A minibinder against a YkgJ family cysteine cluster protein

The binder covered a largely helical surface of its target, a YkgJ family cysteine cluster protein from Nitrospirota (possibly a single domain of it). There, an aromatic loop adjoined a hydrophobic patch bordered by charged side chains. All structures and binding effects described here were inferred by computation, and none was observed experimentally.

Target sequence: MTLLNLLNYELSWHDREKWDKAIHLLKIFLSAHHEEIAHVRDLARIIRFRIDEIDAFIQQNTSIVCPHCERVCCINRHGYYDYEDLIYIHTLGLKPPIYKEDLSDADPCQFLSEFGCTIQRAVRPFRCNWYFCNALLEHIEQGPAKPYRTFIRQLDEILELRKEMLDEFFRILKTNFLHSLSS

Starting binder sequence: MKKLKKKIEKVKDFQAEVLLLYLARQGIESAAPYLEEIIEYLKKMGYSDEEIDELLDEAVDYYLNGDED

Modelled complex:
Amino acid sequence: MTLLNLLNYELSWHDREKWDKAIHLLKIFLSAHHEEIAHVRDLARIIRFRIDEIDAFIQQNTSIVCPHCERVCCINRHGYYDYEDLIYIHTLGLKPPIYKEDLSDADPCQFLSEFGCTIQRAVRPFRCNWYFCNALLEHIEQGPAKPYRTFIRQLDEILELRKEMLDEFFRILKTNFLHSLSS
Amino acid sequence: MKKLKKKIEKVKDFQAEVLLLYLARQGIESAAPYLEEIIEYLKKMGYSDEEIDELLDEAVDYYLNGDED
Repeated sequence: MTLLNLLNYELSWHDREKWDKAIHLLKIFLSAHHEEIAHVRDLARIIRFRIDEIDAFIQQNTSIVCPHCERVCCINRHGYYDYEDLIYIHTLGLKPPIYKEDLSDADPCQFLSEFGCTIQRAVRPFRCNWYFCNALLEHIEQGPAKPYRTFIRQLDEILELRKEMLDEFFRILKTNFLHSLSS
Repeated sequence: MKKLKKKIEKVKDFQAEVLLLYLARQGIESAAPYLEEIIEYLKKMGYSDEEIDELLDEAVDYYLNGDED
């Protein structure tokens, strides 16, 4: 294996071997290049802080809507991790949830309990911070405009930082792959 | 991005605005799973096929070229 596999890695939640391999290779790379990825880590930490800032808006709306909802909106299809999520989580030094086999896309999310989501905000798929069900969307759109305009602005800032973090990670990964070819 | 953000704000549909920002910031490959939803939300808000195509193209162009203003 090598850095080439990380550059071209295709991650599928329904493929345990690819999932386990992606995590293994990512941990090795981040450990081997700890000092080189310092800026990637700094950006990830800023993103984590900014996501914590939008959490209040999310919780305020979910606490009102979700207790009265008859349809489960957190389903597995909406909560699968992608490779970019694994980069973020592992860069923070956090541990993603253990892979589970035999999940159905339409079933309630593996992390959903009677008390809501069971995993901390920092290890949730990025999508879970901004992709909302119709009931929640309707509630947000019926509420005051200023809070949701603030959320959209905050999310745009997070998206910009996330792009910067990922670009830097892949630049470092690509540079190290090219260096390994000449050595 | 100021001009694109004002166009996105005029959509006045929370999820469409978020998904369009996601497209503009993360690119077409990352946003591909959501493209049908963006189109559906924009049609619901009264956008024509031509207006939708123009808005999506503008978001993709921003991702590729950044703010050239």

The binder had 69 residues, so every higher residue number below belongs to the target. Its second helix lay across the patch, supported by the first, third and fourth. Each mutant was built from and compared with the best design so far, called the reference.

1. Glu17→Arg reversed a charge in the binder's second helix, where glutamate formed a salt bridge with the target's Arg149 and rested against Ile152. Honestly, the mutant looked like a large step backward in predicted binding. Arginine only grazed Tyr148 and Ile152, and the binder's Glu9 also lost its bridge to Arg149. Placing a positive charge beside Arg149 probably unsettled this edge.

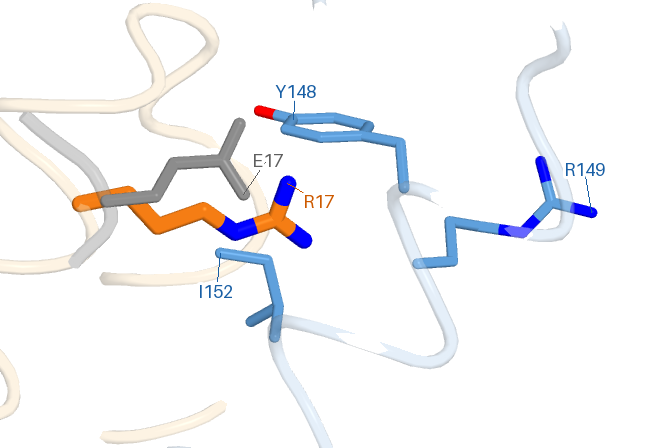
Glu17→Arg near target Tyr148, Arg149 and Ile152, with the old side chain gray, the new one orange and target residues blue. Dashes in these pictures mark polar contacts in a single prediction; the text goes by what most predictions agree on, which may be fewer bonds.

2. Ser30→Val, Tyr34→Asp and Glu37→Ile changed the third helix. Ser30 had brushed Glu84, Tyr34 lay against Arg127, Trp130 and Tyr131, and Glu37 hydrogen-bonded to Tyr131. The edits were expected to weaken binding greatly. The mutant could not be placed reliably on the target. Stripping a ring and a hydrogen bond from the aromatic loop's partners was a plausible cause, although no edit was isolated.

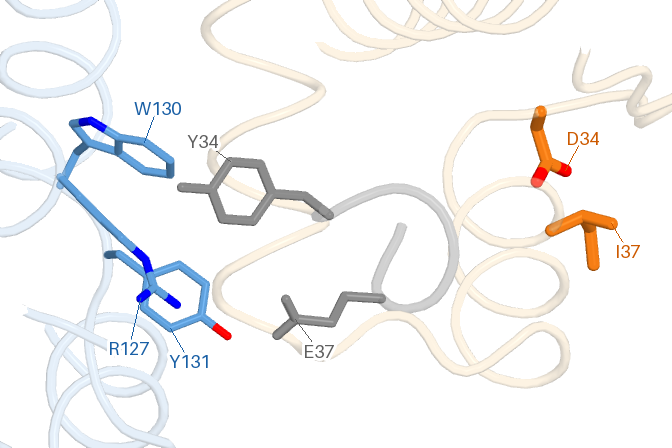
Tyr34→Asp and Glu37→Ile, overlaid on the reference pose, near target Arg127, Trp130 and Tyr131.

3. Tyr41→Arg replaced a third-helix ring that scarcely reached Asn134 and Leu137. Against the reference, the predicted binding advantage went to the mutant, which became the new reference. Arginine hydrogen-bonded to Asn134, while the binder's Gln15 gained a hydrogen bond to the Trp130 backbone and contact with Tyr131. A long, flexible donor apparently suited this polar rim better than a rigid ring.

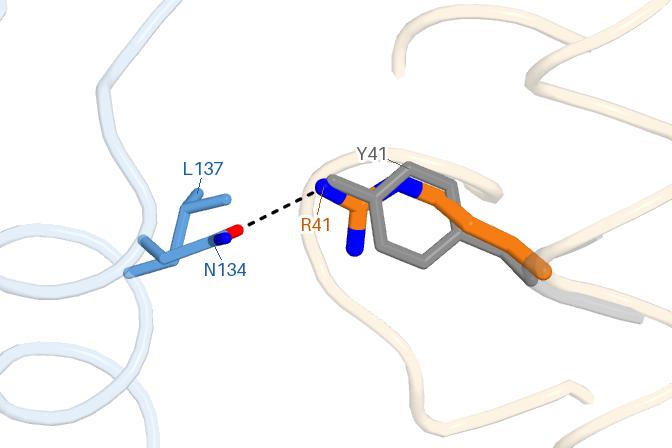
Tyr41→Arg near target Asn134 and Leu137.

4. Val18→Leu enlarged a central second-helix residue that sat against Trp130 and Leu155. Honestly, this looked like a step backward in modelled binding. Leucine additionally reached Phe132, Phe151 and Ile152, but Gln15 lost its bond to the Trp130 backbone and Phe14 lost its backbone bond to Tyr148. The extra bulk may have nudged the helix out of its best seating.

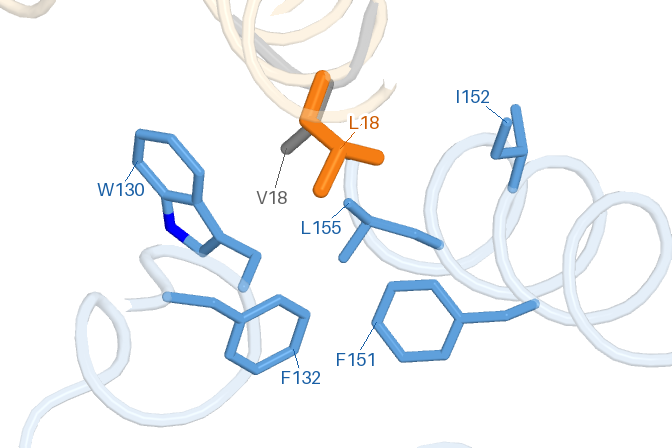
Val18→Leu among target Trp130, Phe132, Phe151, Ile152 and Leu155.

5. Phe14→Asp, Glu17→Val and Leu19→Ile all fell in the second helix. Phe14 filled a pocket lined by Phe132, Leu137, Ile140, Tyr148, Phe151 and Ile152; Glu17 engaged Tyr148 and Arg149; Leu19 touched Trp130. The combination was expected to weaken binding severely. No dependable bound arrangement emerged. Burying a carboxylate in a greasy pocket was a likely cost, possibly compounded by the lost salt bridge.

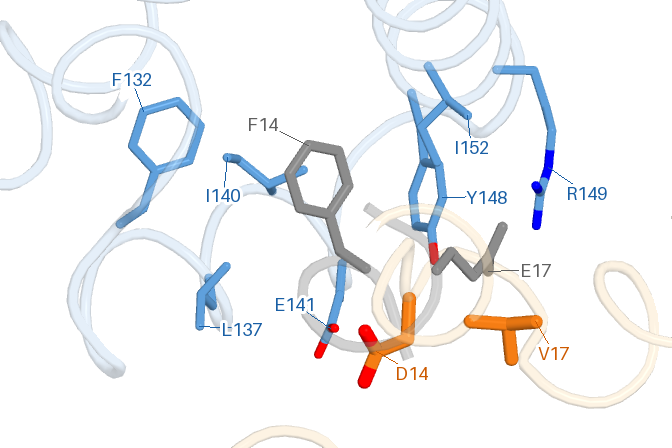
Phe14→Asp and Glu17→Val, overlaid on the reference pose, near target Phe132, Leu137, Tyr148 and Arg149.

6. Glu17→Arg was tried again, now alongside Arg41. Here glutamate hydrogen-bonded to Tyr148 as well as meeting Arg149 and Ile152. In predicted binding, the advantage went to the reference. Arginine kept a hydrogen bond to Tyr148, but both Glu17's and Glu9's bridges to Arg149 disappeared. The agreement between backgrounds suggested that a positive charge fitted this position poorly.

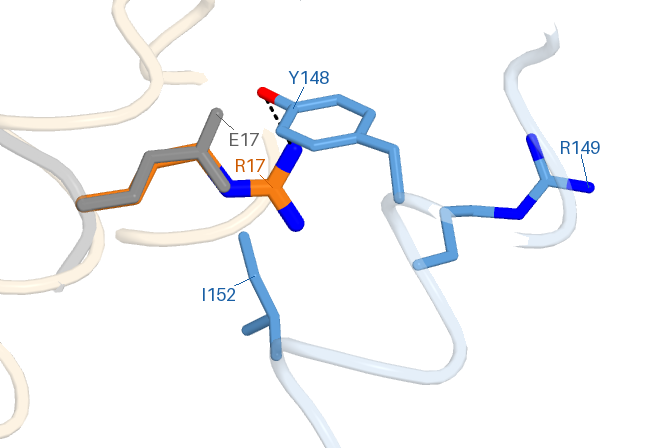
Glu17→Arg beside target Tyr148, Arg149 and Ile152.

7. Gln15→Phe, Leu21→Met and Glu37→Phe came together. Gln15 hydrogen-bonded to the backbones of Trp130 and Phe132, Leu21 leaned on Asp156, and Glu37 bonded to Tyr131. Honestly, the prediction looked like a major step backward. The binder shifted: Phe15 touched only Leu137, and neither Met21 nor Phe37 held a lasting contact. Phenylalanine side chains cannot replace those hydrogen bonds, which probably contributed.

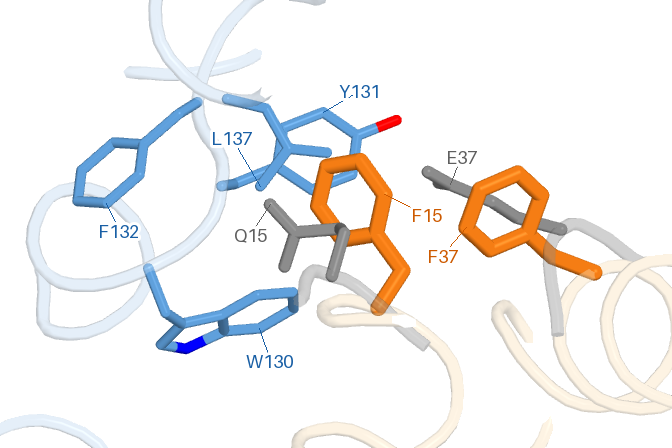
Gln15→Phe and Glu37→Phe near target Trp130, Tyr131, Phe132 and Leu137.

8. Glu9→Tyr, Tyr22→Leu and Arg25→Tyr altered the first two helices. Glu9 paired with Arg149, Tyr22 covered Phe126, Trp130 and Leu159, and Arg25 paired with Asp156. The edits were expected to leave binding about as it was, so the reference stayed. Both new tyrosines hydrogen-bonded to Asp156, with Tyr9 also reaching Ile152 and Tyr25 reaching Lys163, whereas Leu22 retained only Trp130. Gains and losses may have cancelled.

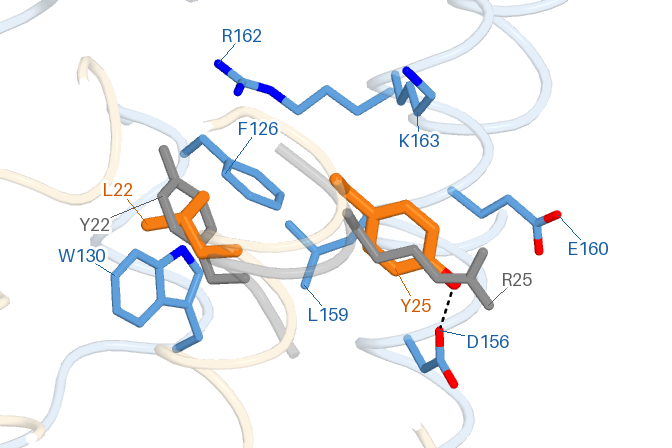
Arg25→Tyr and Tyr22→Leu near target Phe126, Trp130, Asp156, Leu159 and Lys163.

9. Glu17→Phe, Val18→Thr and Tyr34→Phe affected, respectively, the bridge to Arg149, the packing against Trp130 and Leu155, and a hydrogen bond to Arg127. The predicted binding advantage went heavily to the reference. The mutant had no trustworthy placement. It had given up a charge and a hydroxyl at the edges while adding a hydroxyl to the nonpolar centre, and any of these could have mattered.

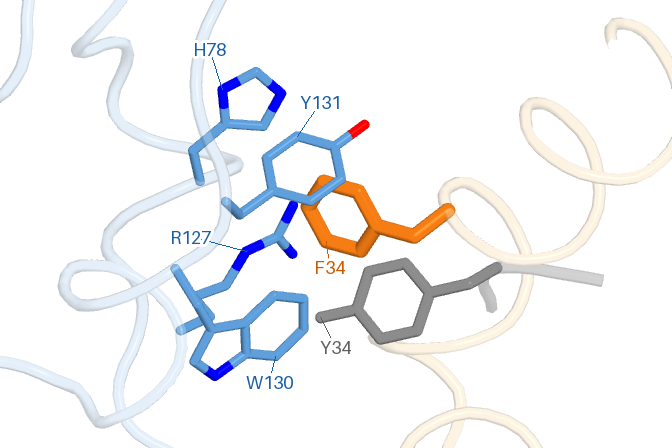
Tyr34→Phe, overlaid on the reference pose, near target Arg127, Trp130 and Tyr131.

10. Gln15→Ala removed the amide that bonded to the backbones of Trp130 and Phe132, along with the stem that touched Tyr131 and Leu137. Honestly, this looked like a very large step backward in computed binding. No convincing complex was found. Because the edit stood alone, it singled out Gln15, whose grip on the loop backbone probably anchored the helix.

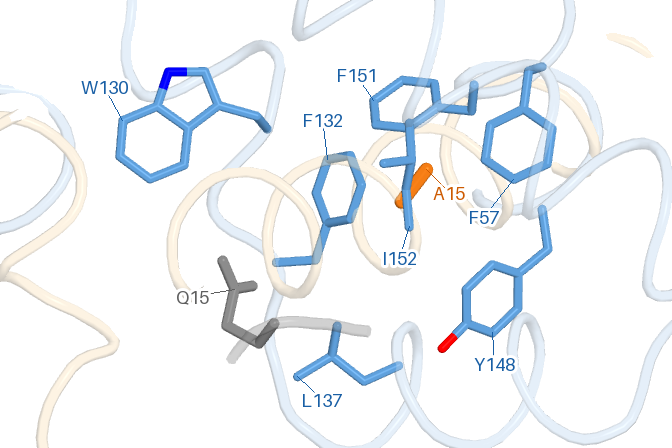
Gln15→Ala, overlaid on the reference pose, near target Trp130, Phe132 and Leu137.

11. Glu37→Asp shortened the third-helix acid that hydrogen-bonded to Tyr131 and lay against it. The edit was expected to leave binding essentially unchanged and was not kept. Aspartate preserved the hydrogen bond but lost the packing, while the binder's Leu19 picked up contact with Tyr131. Either acid seemed able to serve this tyrosine.

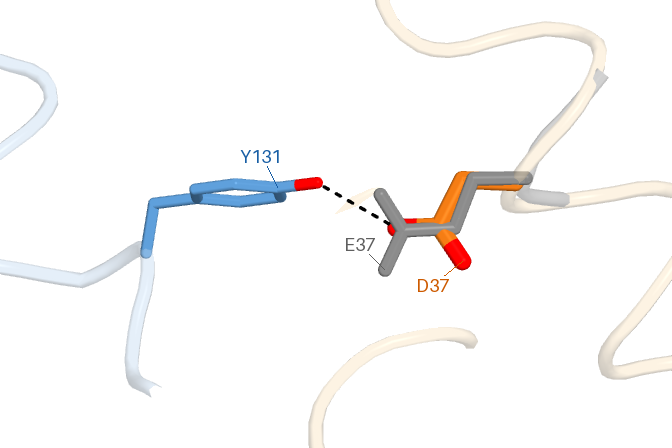
Glu37→Asp beside target Tyr131.

12. Gln15→Asn, Val18→Pro and Tyr34→Leu changed residues that all met Trp130, Gln15 through its backbone and the others through packing. In predicted binding, the reference won by a wide margin. The mutant found no credible position on the target. Asparagine may have been too short, proline could have distorted the central helix, and leucine lacked the hydroxyl that reached Arg127. These effects could not be separated.

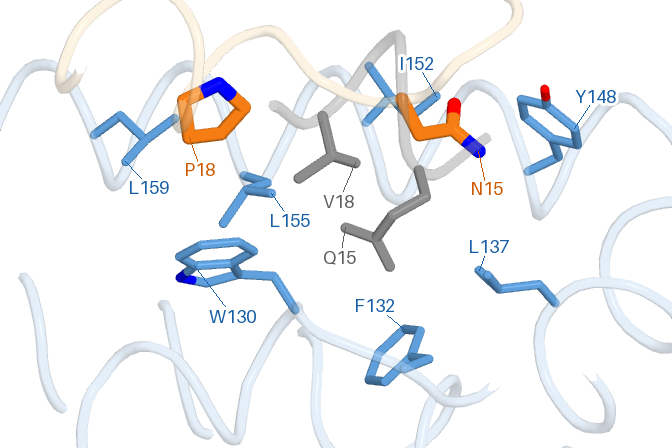
Gln15→Asn and Val18→Pro, overlaid on the reference pose, near target Trp130, Phe132, Leu137 and Leu155.

13. Phe14→Leu, Gln26→Met and Ile28→Pro were combined. Phe14 occupied the hydrophobic pocket, Gln26 bonded to the Leu159 backbone, and Ile28, in the third helix, made no persistent target contact. Honestly, the mutant looked like an improvement in predicted binding, and it became the reference. Leu14 gave up Phe132, Phe151 and Ile152 but kept Leu137, Ile140 and backbone bonds to Glu141 and Tyr148. Met26 settled against Arg162 and Lys163, while Pro28 stayed clear of the target. The contacts did not explain the gain, and no single edit could be credited.

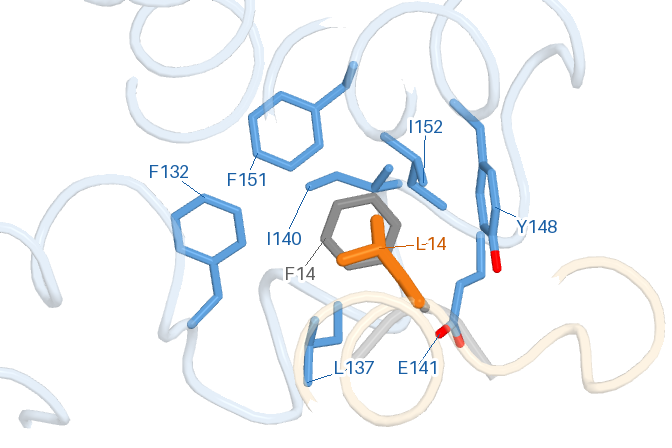
Phe14→Leu among target Phe132, Leu137, Ile140, Glu141, Tyr148, Phe151 and Ile152.

14. Glu9→Lys reversed a first-helix charge that met Arg149 through a salt bridge, packing and a backbone hydrogen bond. It was expected to leave binding much the same, and the reference stood. Lysine lost the bridge but kept the other interactions. Unlike position 17, this position seemed indifferent to charge, perhaps because it lay nearer the edge.

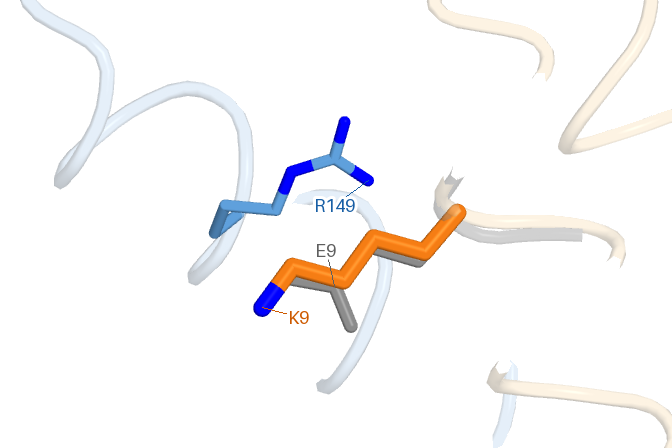
Glu9→Lys beside target Arg149.

15. Leu14→Phe, Arg25→Glu and Arg41→His touched the pocket residue, the bridges to Asp156 and Glu160, and the bond to Asn134. The predicted binding advantage lay with the reference. Phe14 regained its wider contacts, but Glu25 faced like charges, His41 left the target, and Gln15 lost its Trp130 bond. Repulsion and the lost hydrogen bonds were plausible causes, so the mutant did not settle phenylalanine versus leucine.

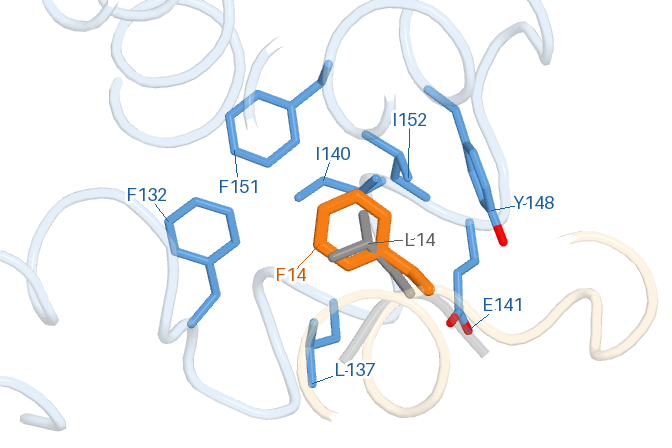
Leu14→Phe among target Phe132, Leu137, Ile140, Tyr148, Phe151 and Ile152.

16. Lys5→Gly, Arg25→Lys and Tyr34→Val spanned three helices. Lys5 paired with Asp156, Arg25 with Asp156 and Glu160, and Tyr34 bonded to Arg127 while covering Trp130 and Tyr131. Honestly, modelled binding appeared to take a large step backward. Lys25 kept its bridges, but Gly5 lost contact and Val34 merely skimmed Arg127. Hydrogen bonds from Leu14 and Glu17 to Tyr148 also vanished. The missing ring and a helix-loosening glycine were likelier culprits than the lysine.

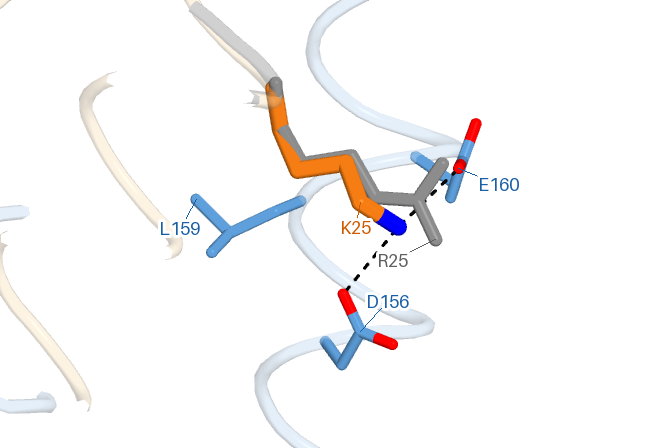
Arg25→Lys near target Asp156, Leu159 and Glu160.

17. Glu9→Ala trimmed the first-helix side chain that lay along Arg149 and paired with its charge. Binding was expected to stay about level, and the edit was not carried forward. Alanine hardly reached Arg149. Together with the lysine mutant, this suggested that the Glu9 bridge contributed little.

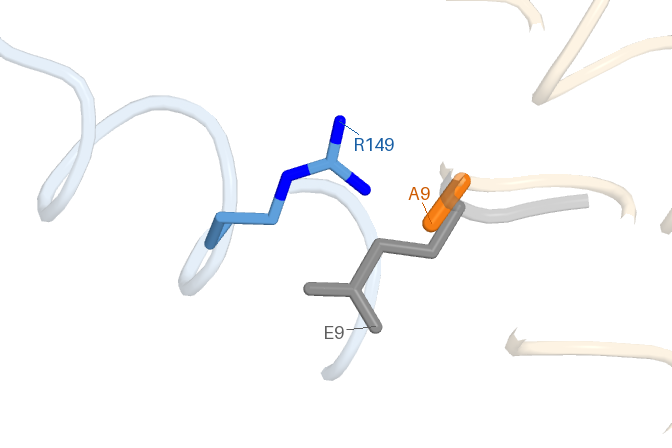
Glu9→Ala beside target Arg149.

18. Leu14→Ile, Gln15→Tyr and Arg41→Thr changed the pocket residue, the amide holding the loop backbone, and the partner of Asn134. Predicted binding strongly favored the reference. Ile14 still occupied the pocket, but Tyr15 only leaned on Tyr131 and Leu137, and Thr41 made no stable contact. The lost hydrogen bonds probably mattered most, consistent with Gln15→Ala, though the edits were not separated.

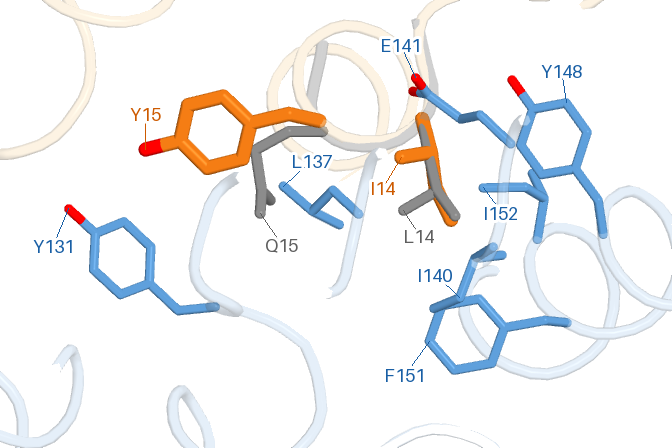
Leu14→Ile and Gln15→Tyr near target Tyr131, Leu137, Ile140, Tyr148 and Phe151.

The best design overall was mutant 13, carrying Tyr41→Arg, Phe14→Leu, Gln26→Met and Ile28→Pro. It was predicted to bind far better than the starting design, with a confidently modelled interface.

Final binder sequence: MKKLKKKIEKVKDLQAEVLLLYLARMGPESAAPYLEEIIERLKKMGYSDEEIDELLDEAVDYYLNGDED

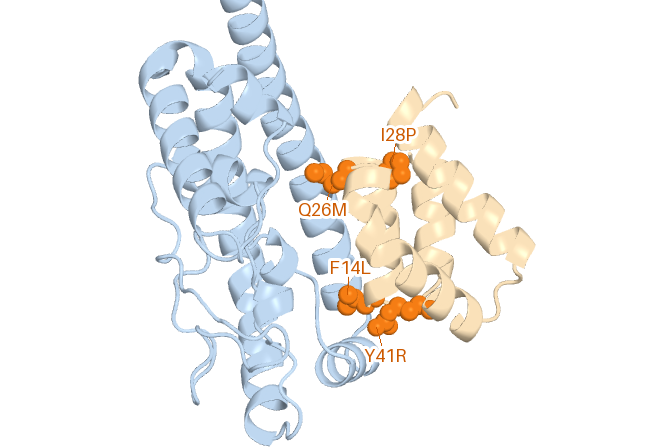
The whole final complex, with the target pale blue, the binder pale orange and side chains that differ from the start as orange spheres.

Against this target, the predictions favored a helix seated on the hydrophobic patch and fastened by well-placed polar groups. The clearest single-edit support was for binder Gln15 holding the Trp130 and Phe132 backbone, Glu17 facing Arg149, compact Val18 against Trp130 and Leu155, and Arg41 reaching Asn134. Combined edits gave softer support to a hydrophobe such as leucine at 14, tyrosine at 34 against the aromatic loop, and a positive or hydrogen-bonding side chain at 25 facing Asp156. Met26 and Pro28 belonged to the best design but were never tested alone. Position 37 accepted either acid, and position 9 tolerated varied side chains.

The predictions argued against trimming Gln15, putting arginine at 17 or enlarging 18 to leucine and, less directly, against acids at 14 or 25 and proline within the central helix. Extra hydrophobic contact was not favored when it cost the hydrogen bonds that appeared to hold the binder in place.